The target is the Ser/Thr protein kinase RdoA (MazF antagonist) from an unclassified Agrobacterium, possibly just one domain of it.

Target sequence: MLTRMEKHVLRVLREHEAEEEKGYEDAFVVSLAQRGYVATSPYTKHESGFVSRVISITDAGRAALERSVGSPVHKPAVDSGESGDE

Starting nanobody, numbered sequentially along the chain: QVQLVESGGSLVQPGGSLRLSCAASGRTSSINGMGWFRQAPGKEREFVAAITLSSGRTNYADSAKGRFTLSRDNTKNTVYLQMNSLKPDDTAVYYCAATFFSSLHLPEGDYAYWGQGTQVTVSS

Structure prediction before any mutation:
């Protein structure tokens, strides 16, 4: 089961790759990578001296996200949110 | 769970300066990037500046380059936006935002946490 923040990470990565600097790995990213939902590149050293890797979503991650966002149907009644009595 | 609180917004004259602050609290160890966005009346919210909390790399929108400086104080979990040479076009609500990623140039939808905003008004 995906937590709210794990879903957020996967939603971001569904749209584009992201970057993570060495030594500042996020726990949600690490957890998703261990579960095969996220792939990480090898670390690259840049000319300015910082070291980073690319983070991307996998096919398994896309499928897990789709299973978790399969929403139930909306309730048939809605509140108007206006000053009327309801 | 992370809360962001902006401060420092004010009324200033053209050519003036302001320093905005954004203090993060809660589970701040999951935050690797912070940024500022702004929204003027009748316009879409736009990127202003971002900083990585890891290495302190920054990026600025063209409208901010040379006038605004973003810095961090990791001991206080706070970022600062120093705004100099302010123009009437800088009038907006300024929002602080935080993300799990170290990337710069992230779309606003990539930011998981948002502050409530602080008003900056540049007027004679």

All structures and effects here are computed predictions, not measurements, and real binding may differ.

The first candidate carries S54E+R57K in CDR2, and the modelled interaction gets much weaker. In the starting design, binder S54 hydrogen-bonds to target E21 and rests against Y24, while binder R57 forms salt bridges with target E19 and E21 and lies against F50. The variant cannot be placed with confidence. A glutamate beside E21 probably brings repulsion, and lysine may not span the acids as arginine does, but either swap could be responsible.

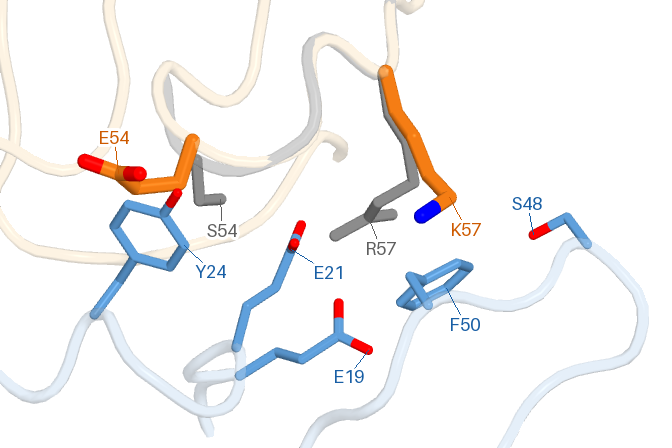
S54E+R57K laid onto the earlier design's pose near target E19, E21, Y24 and F50, with old side chains in gray, new ones in orange and target residues in blue. Throughout, dashed lines are the polar contacts of just the one model drawn; the text follows the consensus of the predictions, so the two can differ.

With S55N, also in CDR2, the modelled interaction gets weaker. The serine hydrogen-bonds to target E21, whereas asparagine only grazes E21 and F50. Binder R57 also loses its salt bridge to E21, and binder N32 its bond to the target Y24 backbone. The larger amide seems to fit poorly among the groups surrounding E21.

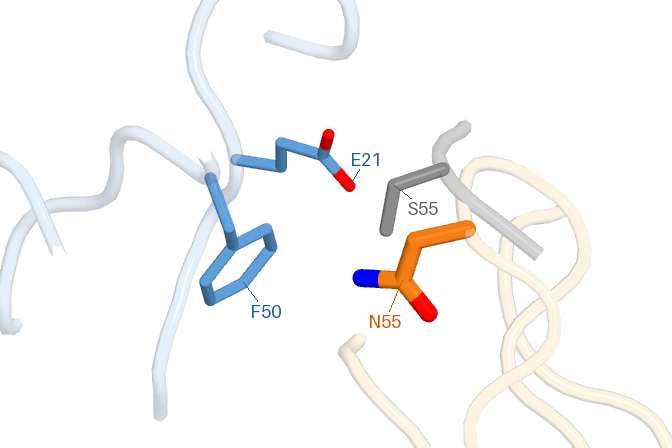
S55N with target E21 and F50.

R57S on its own is computed to be unfavorable. Serine is short and uncharged, and keeps none of the arginine's contacts with target E19, E21 and F50. The binder finds new hydrogen bonds, from S30 to target D26 and from N32 to target E21, but these apparently cannot replace a positive charge on this acidic strand.

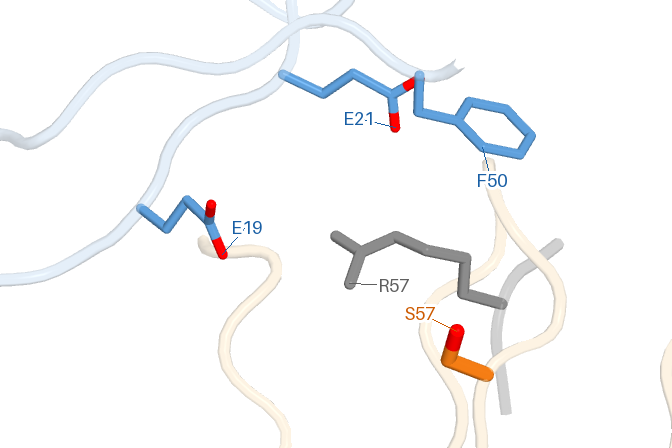
R57S with target E19, E21 and F50.

Pairing the swaps S55G+R57S makes the modelled interaction much weaker, with no reliable pose. This removes the hydroxyl that binder S55 offers target E21 along with the arginine's salt bridges. The drop is larger than for R57S alone, which suggests that S55 contributes too, through its hydroxyl or by keeping the loop less flexible than glycine would.

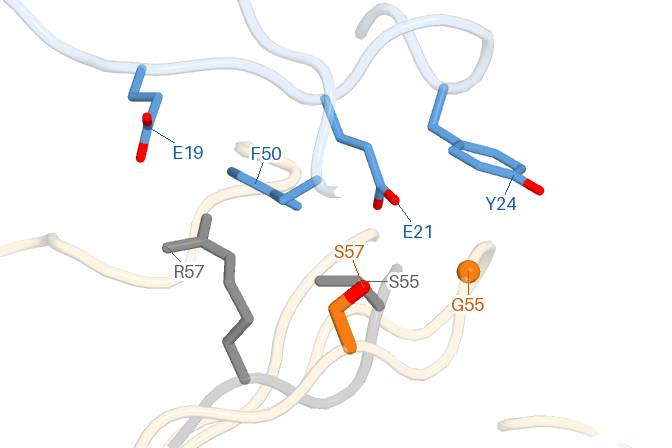
S55G+R57S with target E19, E21, Y24 and F50.

N32L+A112N is computed to be strongly unfavorable. Binder N32 in CDR1 hydrogen-bonds to the backbone of target Y24, which a leucine side chain cannot do. Binder A112 in CDR3 sits against target H8, where asparagine may be too bulky. No trustworthy pose emerges, and the two effects cannot be separated.

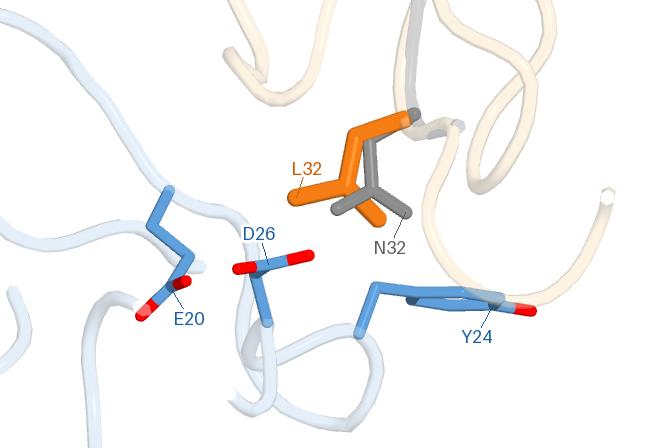
N32L laid onto the earlier design's pose, with target E20, Y24 and D26.

With S102T+H105R in CDR3, the modelled interaction gets stronger. Binder S102 pairs backbone to backbone with target E19. Threonine keeps that pairing and adds hydrogen bonds to the side chain and backbone of E19, while giving up contact with E20 and a bond to the E21 backbone. Binder H105 has no lasting contact, but the longer arginine reaches target H16, lying against it and hydrogen-bonding to it. Either swap may supply the gain, and both carry forward into the best design so far.

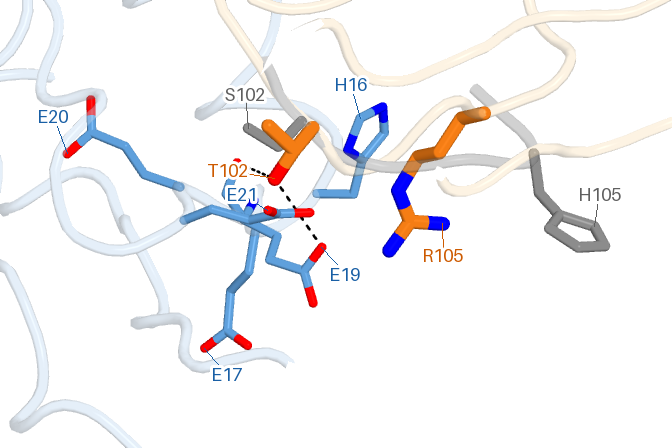
S102T+H105R with target H16, E17, E19, E20 and E21.

The next candidate, F100M+D110V, weakens the modelled interaction. Binder F100 covers target M5, H8, V9, D26 and F28, and the slimmer methionine loses M5 and F28. Valine cannot make the hydrogen bond from binder D110 to target H16, and only brushes H8 and V12. Lost ring packing and the lost polar bond are both plausible causes.

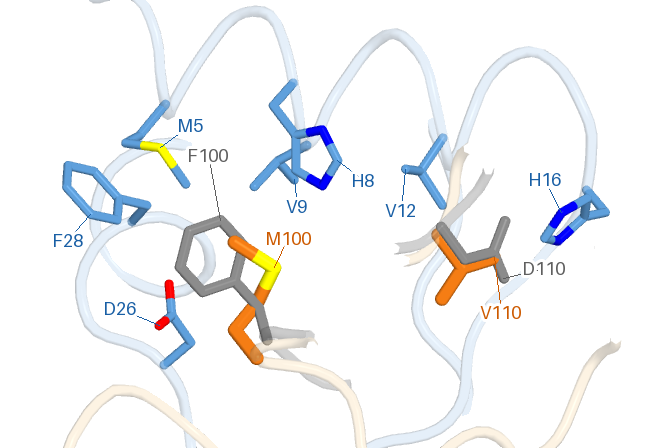
F100M+D110V with target M5, H8, V9, V12, H16, D26 and F28.

P107R is computed to be favorable. In the best design so far this CDR3 proline has no consistent target contact, while arginine extends to lie against E15 on the target helix. A positive side chain likely suits this acidic neighbor, although no salt bridge is modelled. R107 joins T102 and R105 in the best design so far.

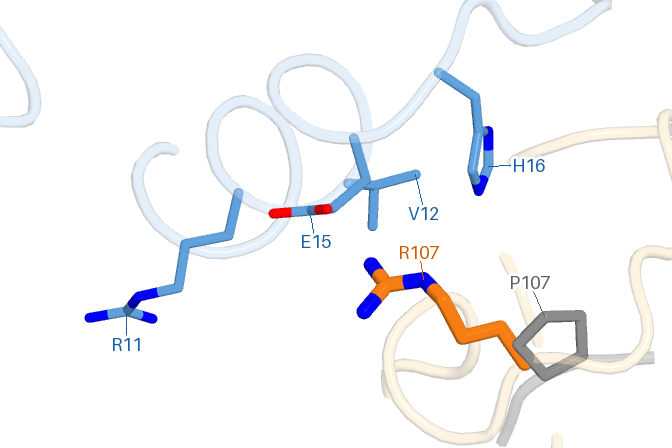
P107R with target R11, V12, E15 and H16.

After Y111A, the modelled interaction is much weaker. Tyrosine and alanine alike make only glancing contact with target H8, so direct contacts do not explain the result. Elsewhere, hydrogen bonds vanish from binder S30 to target D26, S103 to the target E19 backbone and R105 to target H16, despite some new contacts at H8 and H16. The tyrosine may support the shape of CDR3.

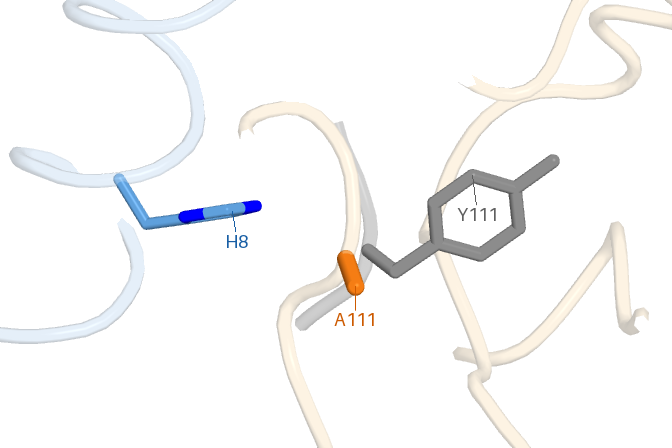
Y111A with target H8.

T102I proves strongly unfavorable in the computation. Isoleucine keeps the backbone pairing with target E19 but lacks the hydroxyl, and the other hydrogen bonds to E19 disappear. The pose shifts, costing binder S55 its bond to target E21 and binder R57 its salt bridge to E19. Since serine and threonine both hold this spot, a small hydroxyl-bearing side chain appears to be what matters.

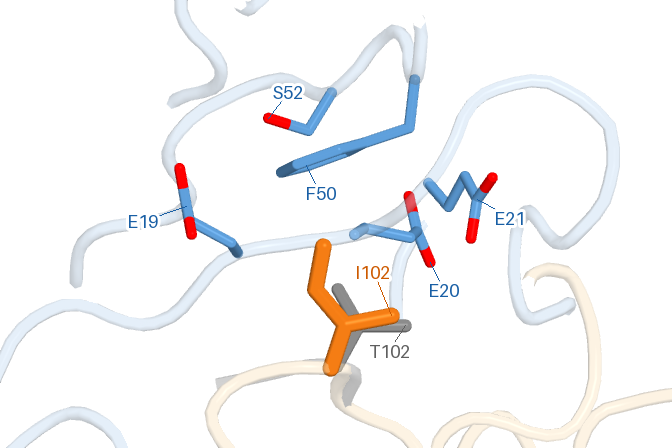
T102I with target E19, E20, E21, F50 and S52.

D110G leaves the modelled interaction far weaker. The aspartate's hydrogen bond to target H16 goes, and so do those from binder R105 to H16, T102 to target E19 and S30 to target D26. Binder R107 gains a salt bridge with target E15, evidently not enough to compensate. D110 may help organize the loop as well as engaging H16.

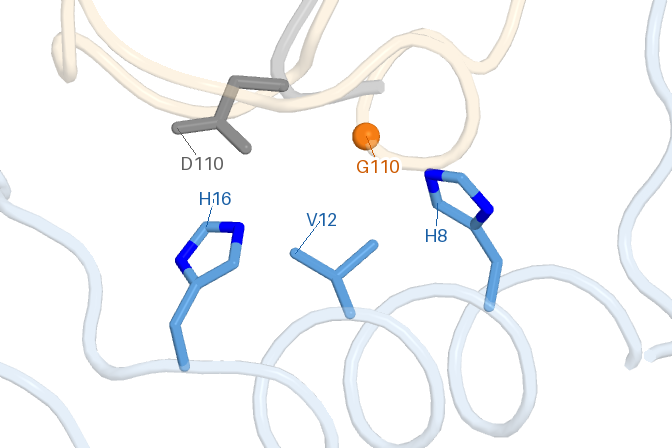
D110G with target H8, V12 and H16.

D110L is also computed to be strongly unfavorable, and yields no dependable pose. Leucine is about the size of aspartate but cannot hydrogen-bond to target H16. Together with the glycine and valine candidates, this points to a need for the polar group, which simply filling the space does not meet.

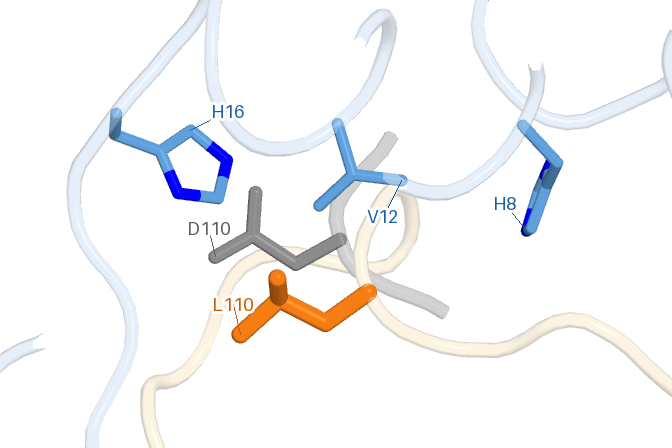
D110L with target H8, V12 and H16.

With Y113W, the modelled interaction stays about the same. Either ring rests on target M5, and the larger one finds no new partner. This position at the end of CDR3 seems to accept either aromatic, and the best design so far keeps tyrosine.

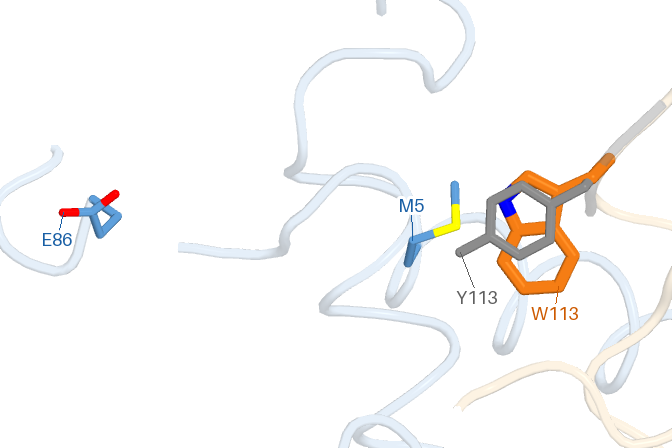
Y113W with target M5 and E86.

T52D in CDR2 makes the modelled interaction much weaker, and the binder no longer settles into a confident position. Binder T52 makes only marginal contact with target E21, so there is little direct contact to lose. Placing another carboxylate beside E21 could be repulsive, and the threonine's own shape may matter too.

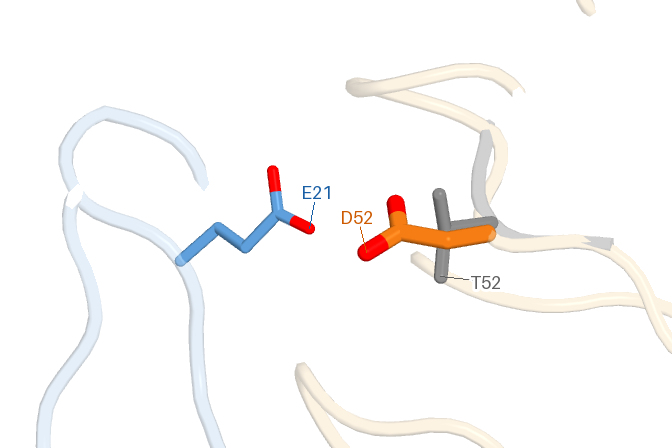
T52D laid onto the earlier design's pose, with target E21.

The conservative swap T52S is computed to be strongly unfavorable as well, again without a reliable pose. Serine keeps the hydroxyl and adds no charge, so repulsion cannot be the whole story at this position. The faint contact with target E21 does not explain it. Perhaps the branched threonine holds CDR2 in shape.

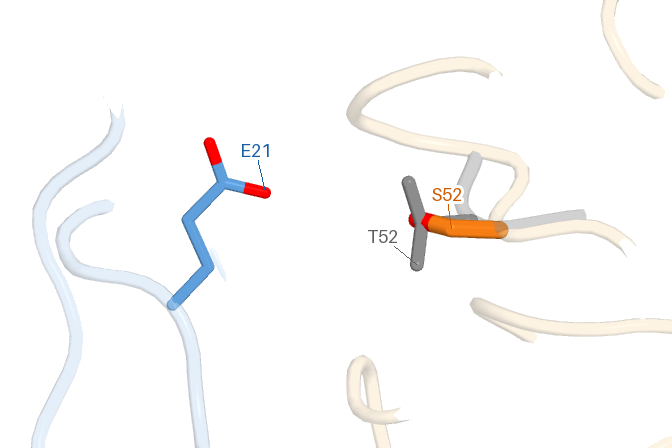
T52S with target E21.

For S30H+F100Q, the modelled interaction gets much weaker. Binder S30 in CDR1 hydrogen-bonds to target D26, whereas histidine only skims M5, D26 and F28. Glutamine at binder position 100 retains D26 but loses target M5, H8, V9 and F28, and binder R105 lets go of target H16. A polar amide is probably a poor match for that largely hydrophobic patch, though the histidine may share the blame.

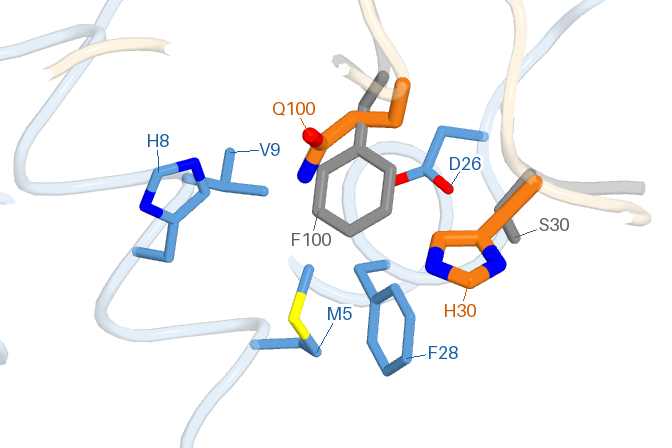
S30H+F100Q with target M5, H8, V9, D26 and F28.

T52I+R57H comes out strongly unfavorable in the model, with no credible placement. Isoleucine keeps the branching of binder T52 but drops its hydroxyl. Histidine is shorter than arginine and mostly neutral, so it is unlikely to sustain salt bridges with target E19 and E21. Both positions are sensitive on their own, so neither swap can be singled out.

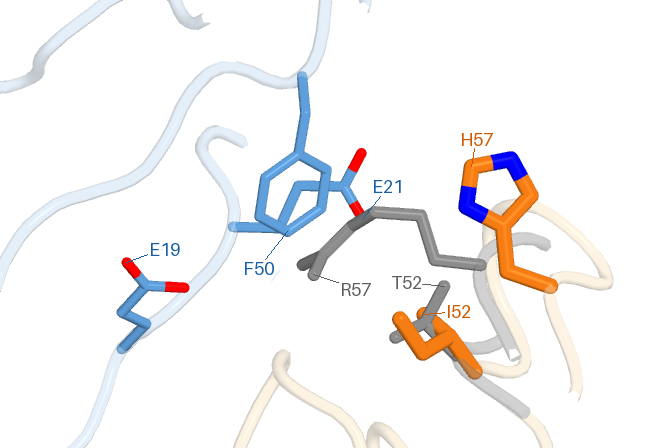
T52I+R57H with target E19, E21 and F50.

F101D+R107T leaves the modelled interaction essentially unchanged. Binder F101 nestles against target V9, V12 and A18, while aspartate keeps A18 and hydrogen-bonds to the E19 backbone. Threonine loses the contact of binder R107 with target E15. Binder F100 picks up target V12 but releases M5 and F28, and CDR2 gains contacts with target E21. Gains and losses may cancel, and neither swap is carried forward.

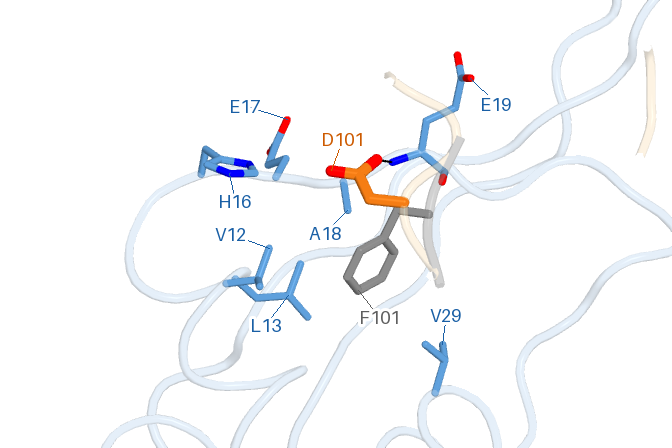
F101D with target V12, L13, H16, A18, E19 and V29.

The best design overall is S102T+H105R+P107R. Its modelled interaction is much stronger than that of the starting nanobody, and the predicted interface is moderately confident.

Final sequence: QVQLVESGGSLVQPGGSLRLSCAASGRTSSINGMGWFRQAPGKEREFVAAITLSSGRTNYADSAKGRFTLSRDNTKNTVYLQMNSLKPDDTAVYYCAATFFTSLRLREGDYAYWGQGTQVTVSS

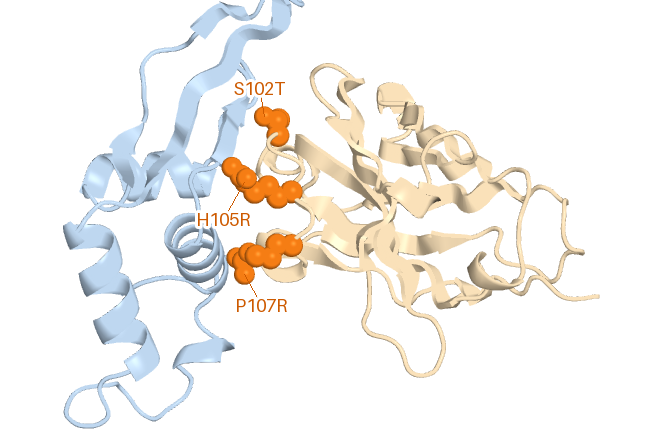
The whole final complex, with the target in pale blue, the binder in pale orange and the side chains from S102T+H105R+P107R as orange spheres.

For this target, the predictions favor a binder that meets the acidic E19 and E21 with positive charge and small hydroxyls. That means arginine at binder position 57, serines at 54 and 55, and threonine at 102, whose backbone pairs with E19. At target H16 and E15, they favor aspartate at binder 110 and arginines at 105 and 107, although R105 is only tested together with T102.

The target patch around M5, V9 and F28 appears best covered by phenylalanine at binder 100, with tyrosine or tryptophan at 113. Binder S30 and N32 add hydrogen bonds to target D26 and the Y24 backbone. The evidence for positions 30, 32, 54 and 100 comes from paired swaps, and F101 may be more replaceable than its contacts suggest.

The predictions disfavor new acids near target E21, a shorter side chain at binder 57, and nonpolar replacements at 102 or 110. They also favor leaving binder T52 and Y111 alone, since both matter far more than their slight target contacts imply.